# Designing a nanobody against a bacterial aspartic protease

Our target is a clan AA aspartic protease from a Rubrobacteraceae bacterium, possibly a single domain of the protein. The site is built mostly from strands, including L57, E60, V74, R76 and P89, and from loops, including G22, R23, T39 and P55.

Here is the target: MRGRVVADGTEAVLSLGVFDPGRGGGQANVRAVIDTGFTGHVTLPPRVVRSLALPDLGSEELMLADGSTEIASVHRATVEWHGRPRTVPALAIGGDPLVGMALLAGSRLVMDAVPGGEGVIEER

And here is our starting nanobody: QVQLVESGGGLVQAGGSLRLSCAASRSGLFIYLVGWYRQAPGKQRELVADILGNGKINYADSVKGRFTIARDNAKNTAYLQMNSLKPEDTAVYYCNALDTSGLLRFLWGQGTQVTVSS

Backbone model:
Amino acid sequence: MRGRVVADGTEAVLSLGVFDPGRGGGQANVRAVIDTGFTGHVTLPPRVVRSLALPDLGSEELMLADGSTEIASVHRATVEWHGRPRTVPALAIGGDPLVGMALLAGSRLVMDAVPGGEGVIEER
Amino acid sequence: QVQLVESGGGLVQAGGSLRLSCAASRSGLFIYLVGWYRQAPGKQRELVADILGNGKINYADSVKGRFTIARDNAKNTAYLQMNSLKPEDTAVYYCNALDTSGLLRFLWGQGTQVTVSS
């Protein structure tokens, strides 16, 4: 899979296909930020979760960067990962979609950390 | 540590019935959801039925009216009753749950083979 470092050099992003075939939801490609500081699989903004009708599985408590806590809903999502569908828990959190370490597990991430640099996620 | 184990698969003639069971090694594993998936040779794994935490049930169109999903949280067991079986139902059947004991992750059993002969 391939990604890019954005023009200001602050983030690496990739295109991630997201759907849920089991409940007749739609399909979308999202630009997700590769975030090795996020331990989960994916986050999706609530608007994407609603538009895809991703099943609500319940809520989890999250600790935010300022030390406060927030409740986020957990959804079933299926992502295109290395050319195959993979079912993962997605957290409904505002802001950019994230790809975290739980999804990256088993891959090699190679990135030119410069503006417009190429990123490659290889299956190991 | 946490495991799902499917059982109840086998060989059955078309029109027959089977009941699959999924035993969880931990209480409360089916609170968020339970799902049954199947995978036929050369095909992608597909959702057959699920029960969400709020009790809502969904069936794939191909099995509606023939299959019934249930859970028994007191026994840490989920079931799939399969009636009026067809050769196209031949697959490995997997149960699925959400593990919340650490990082959120979906758990899958090893699967149980169902073979429907004509």

Numbering runs sequentially along each chain, without an antibody scheme. Every structure and outcome we discuss is computed, and none has been tested at the bench. We compare each variant with the baseline, the best design up to that point.

## 1. T100->P

We begin in CDR3, and the predicted summary for T100->P is a setback. Threonine only grazes target E60, and proline makes no lasting contact. Binder Y32 gains a hydrogen bond to the backbone of target S59, but binder Q44, N58 and L98 lose their hold on target P85, G22 and L57, respectively. Proline restricts the backbone, so it may be shifting the loop.

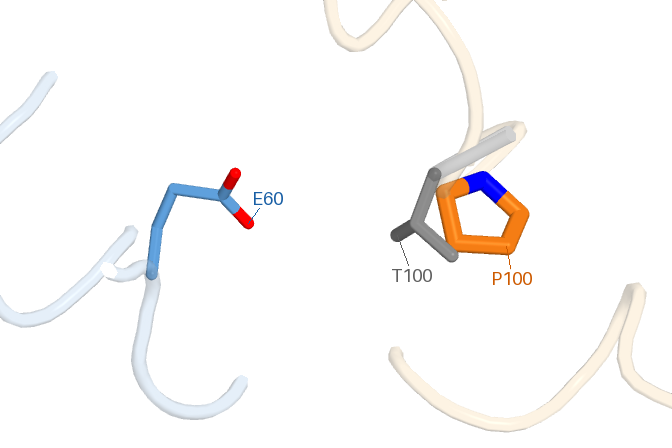
T100->P beside target E60, with the old side chain gray, the new one orange and target residues blue. These views use one predicted model apiece and draw its polar contacts as dashes; the text counts only contacts that most of the models share.

## 2. L33->W

The L33->W variant, in CDR1, is predicted to show much weaker binding than the baseline. Both side chains rest against target L57, but with tryptophan the binder loses contacts with target P85, P55 and G22. The large ring probably pushes the partners out of register.

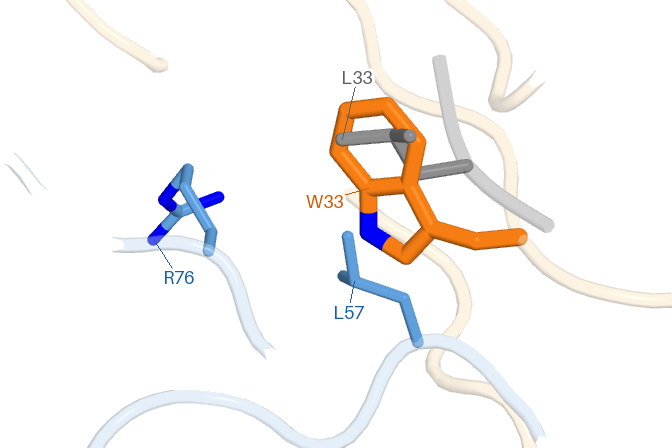
L33->W with target L57 and R76.

## 3. F106->I

Once F106->I is made in CDR3, the binder is predicted to grip the target far more loosely. Phenylalanine nestles among target L57, R76, T87, V88 and P89, whereas the isoleucine variant cannot be placed reliably. Isoleucine is hydrophobic too, but perhaps cannot stand in for a broad, flat ring.

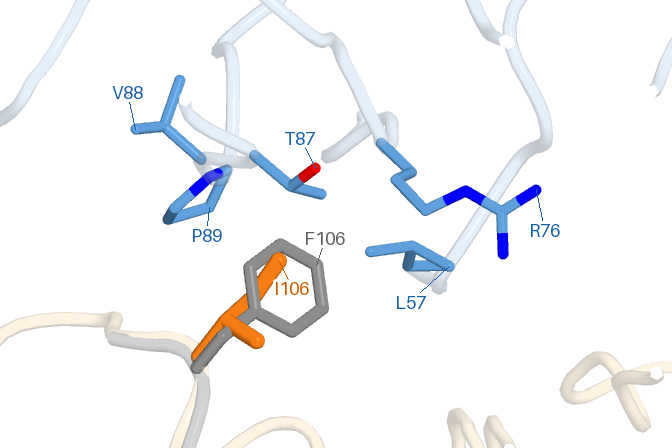
F106->I with target L57, R76, T87, V88 and P89.

## 4. N58->E

Under N58->E, in CDR2, modelled binding is much worse. Asparagine hydrogen-bonds to the backbone of target G22 and lies against R23. Glutamate trades both for a salt bridge to target R76, an arginine that binder D50 already engages in the baseline. The longer side chain may simply put its charge in the wrong place.

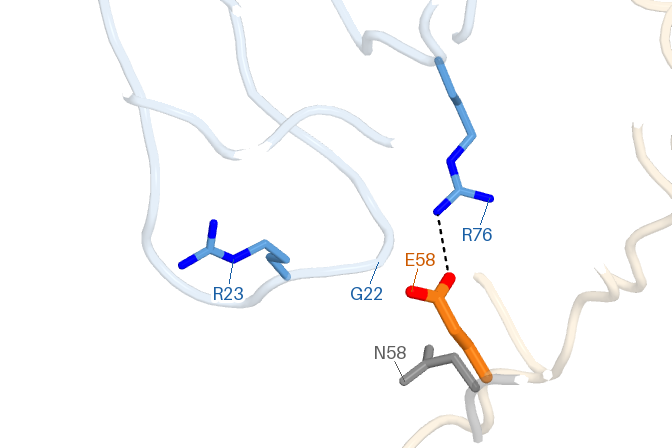
N58->E with target G22, R23 and R76.

## 5. L33->V and N58->D

With L33->V and N58->D together, binding is expected to increase. Valine keeps the contact with target L57. Aspartate gives up the G22 hydrogen bond but stays against target R23 and forms a salt bridge with it, while binder Q44 leaves target P85. A short acid plausibly fits here better than glutamate, although we cannot divide the credit between the substitutions. Both enter the baseline.

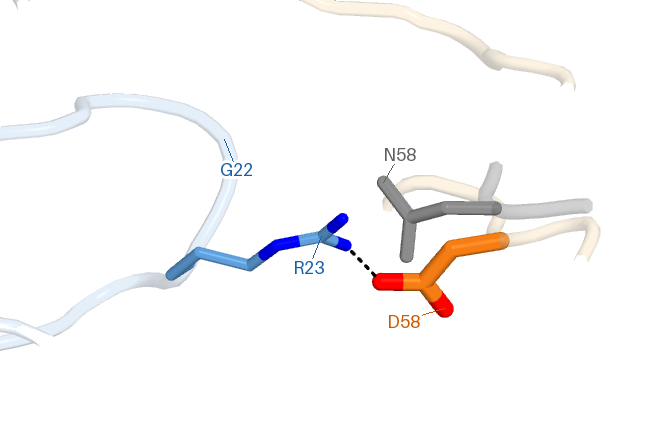
N58->D with target G22 and R23.

## 6. Y32->L

Relative to this new baseline, Y32->L in CDR1 is predicted to bind worse. Tyrosine lies against target L57, while leucine merely brushes L57 and E60. It seems to lose the ring's close fit without offering a polar group in exchange.

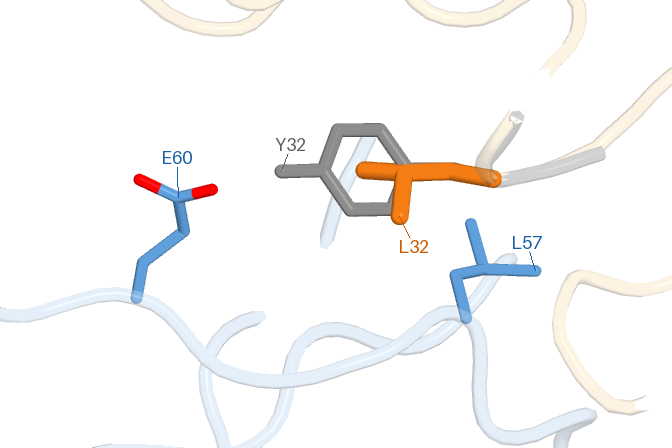
Y32->L with target L57 and E60.

## 7. I57->A

For I57->A in CDR2, the computed verdict is an improvement. The binder's isoleucine has no stable contact, and alanine only skims target R23. But look at the neighbours: binder D50 now presses against R23, and binder K56 gains a backbone hydrogen bond to it. Trimming the side chain may let CDR2 settle around this arginine. We carry A57 forward.

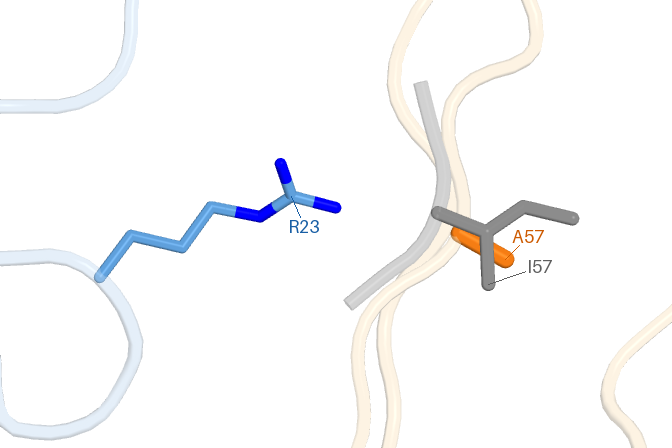
I57->A near target R23.

## 8. G102->P

The G102->P variant is expected to bind on par with the baseline. Neither residue maintains contact with the target, and this point in CDR3 appears to tolerate a stiffer backbone. We keep glycine.

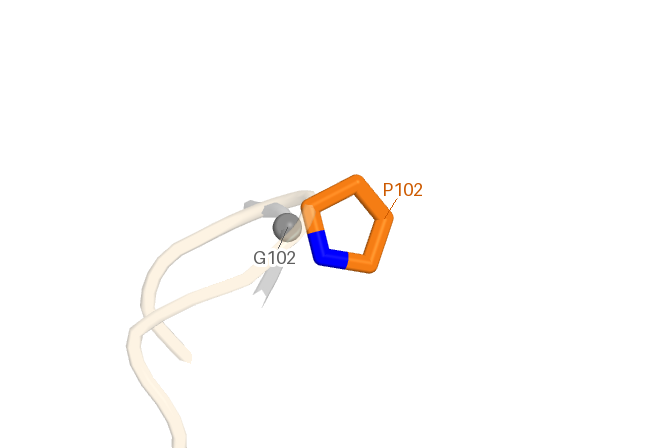
G102->P, with no target residue close enough to draw.

## 9. T100->R and L103->T

Once T100->R and L103->T are made in CDR3, the modelled grip is about as tight as before. Where T100 grazes target E60, arginine forms a salt bridge and also hydrogen-bonds to the backbone of target L57 and S59. Position 103, however, goes from resting on target T39 to lightly touching T39, G40 and A102, and binder D50 fits less closely against target R23. Gains and losses may cancel, and neither substitution is kept.

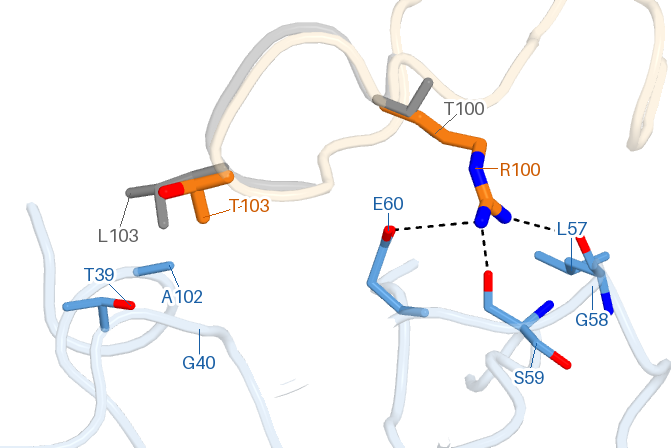
T100->R and L103->T with target T39, G40, L57, G58, S59, E60 and A102.

## 10. Y32->N

Under Y32->N, predicted binding is essentially unaffected. In the current baseline, tyrosine lies against target L57 and hydrogen-bonds to E60. Asparagine instead hydrogen-bonds to the backbone of L57. That polar contact may supply the compensation leucine lacks. Tyrosine stays.

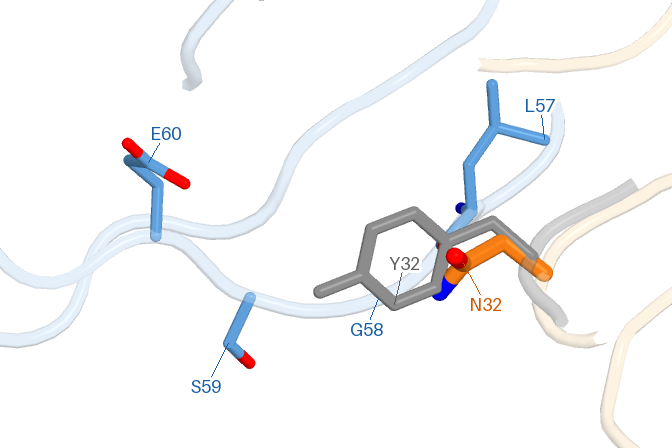
Y32->N with target L57, G58, S59 and E60.

## 11. F106->I on the current baseline

When we revisit F106->I, binding is expected to fall sharply. Phenylalanine still sits among target L57, R76, T87, V88 and P89, and the variant again has no trustworthy placement. The intervening changes apparently cannot make up for the ring.

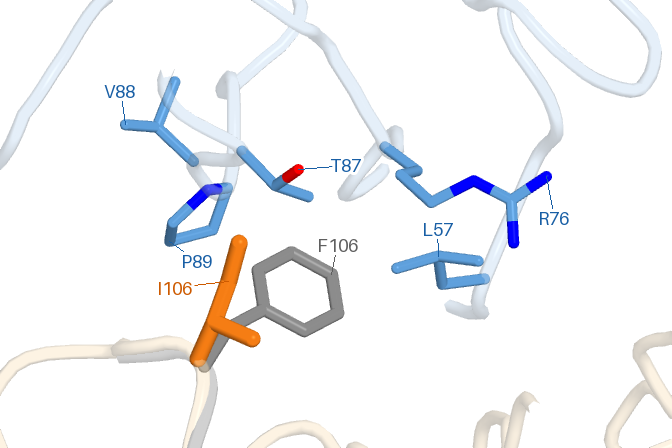
F106->I laid onto the earlier design's pose, with target L57, R76, T87, V88 and P89.

## 12. F106->Y

Relative to the baseline, F106->Y is predicted to bind far worse. The ring remains, yet the complex is too uncertain for us to read its contacts. Perhaps the patch around target L57 and P89 has no room or partner for a hydroxyl, so being aromatic is not enough.

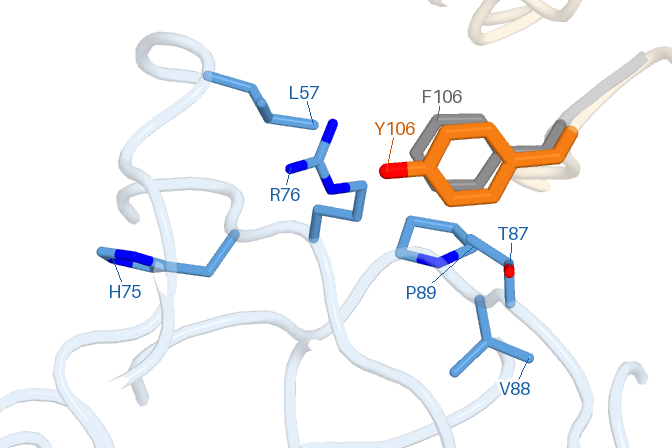
F106->Y laid onto the earlier design's pose, with target L57, H75, R76, T87, V88 and P89.

## 13. L52->Y and T100->W

The forecast for L52->Y with T100->W is a major setback. In the baseline, L52 in CDR2 fits against target R23 and P55, and T100 grazes target E60. With both enlarged, no dependable arrangement emerges. Crowding is plausible, but we cannot pin it on either substitution.

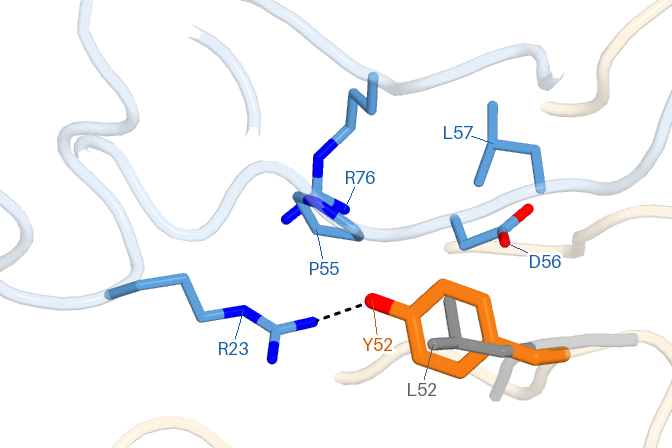
L52->Y with target R23, P55, D56, L57 and R76.

## 14. L103->G

The L103->G variant is predicted to bind much like the baseline. Removing the side chain removes its contact with target T39, which suggests that this contact contributes little. Leucine remains in place.

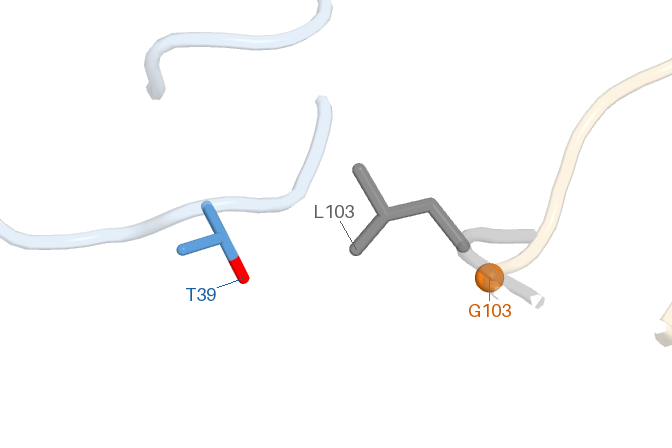
L103->G near target T39.

## 15. F106->L

Once F106->L is made, the expected grip is far looser. Phenylalanine's fit against target L57, R76 and the T87 to P89 stretch again gives way to an unresolved placement. Taken with isoleucine and tyrosine, this suggests that the patch needs something both flat and nonpolar.

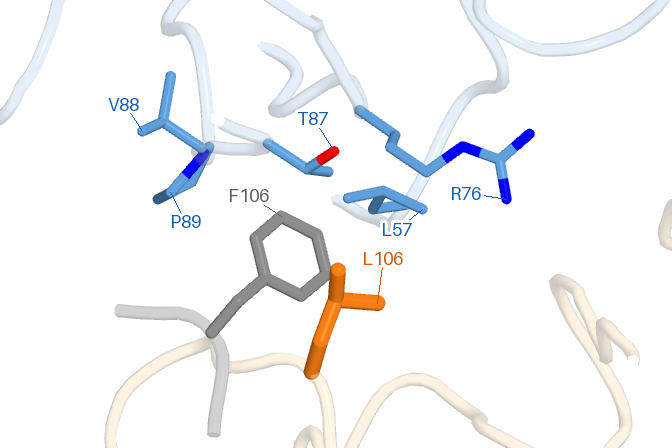
F106->L with target L57, R76, T87, V88 and P89.

## 16. L103->M

Under L103->M, computed binding hardly changes. Methionine preserves leucine's contact with target T39 and also reaches target A102. Since neither shrinking nor extending this side chain matters much, it is probably peripheral. The baseline stands.

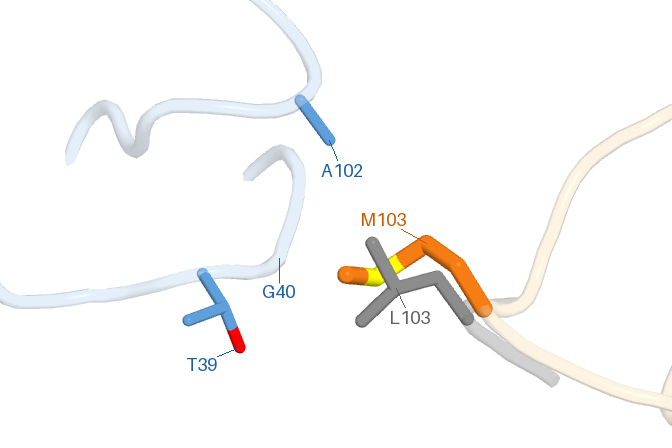
L103->M with target T39, G40 and A102.

## 17. K56->S

With K56->S in CDR2, binding is expected to rise above the baseline. Lysine hydrogen-bonds to target R23 through the backbone alone. Serine keeps that bond and adds one from its side chain. It also removes a positive charge near the arginine, which may help. We keep it.

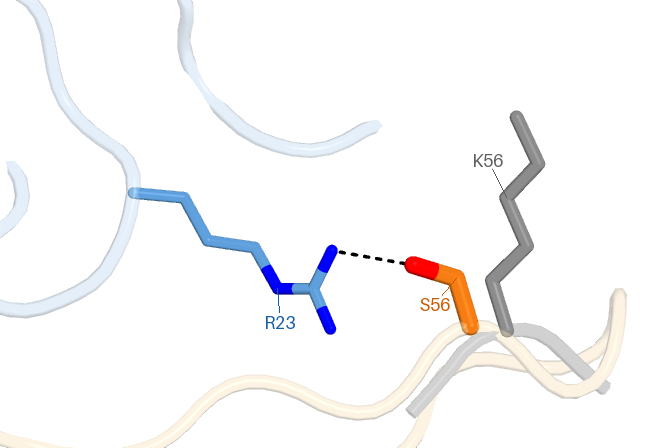
K56->S with target R23.

## What this target wants

The best design carries L33->V, K56->S, I57->A and N58->D, and is predicted to bind far better than the start, with a confidently modelled interface.

Its sequence is: QVQLVESGGGLVQAGGSLRLSCAASRSGLFIYVVGWYRQAPGKQRELVADILGNGSADYADSVKGRFTIARDNAKNTAYLQMNSLKPEDTAVYYCNALDTSGLLRFLWGQGTQVTVSS

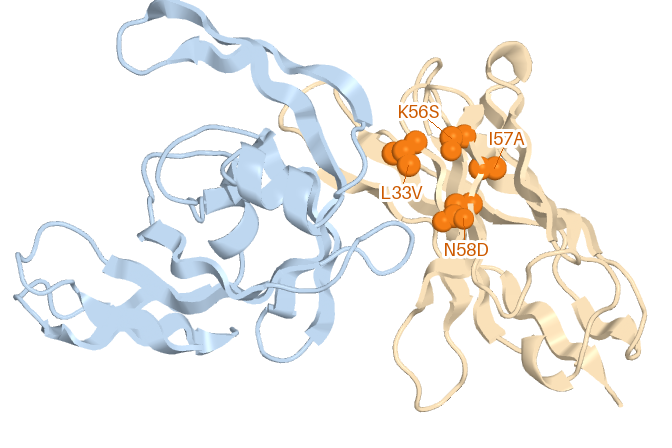
The final complex, with the target pale blue, the binder pale orange and side chains that differ from the start as orange spheres.

The predictions favor a nonpolar anchor around target L57 and P89. Keep phenylalanine at binder position 106, and avoid isoleucine, leucine and tyrosine there. Binder L98 and L104 share this surface, though neither is varied here. Position 33 accommodates valine or leucine, while position 32 takes tyrosine or the hydrogen-bonding asparagine better than leucine.

They also favor a compact CDR2 around target R23. Binder D50 forms salt bridges with R23 and R76, L52 lies against R23 and P55, serine at 56 supplies hydrogen bonds, and alanine at 57 seems to make room. Aspartate at 58, introduced only alongside V33, stays against R23, although its salt bridge is absent from the final model.

Binder positions 102 and 103 look forgiving. The predictions argue against tryptophan at 33, glutamate at 58, proline at 100, and the pairing of tyrosine at 52 with tryptophan at 100. Overall, they favor an intact phenylalanine anchor, with small side chains and well-placed polar groups around the target's R23.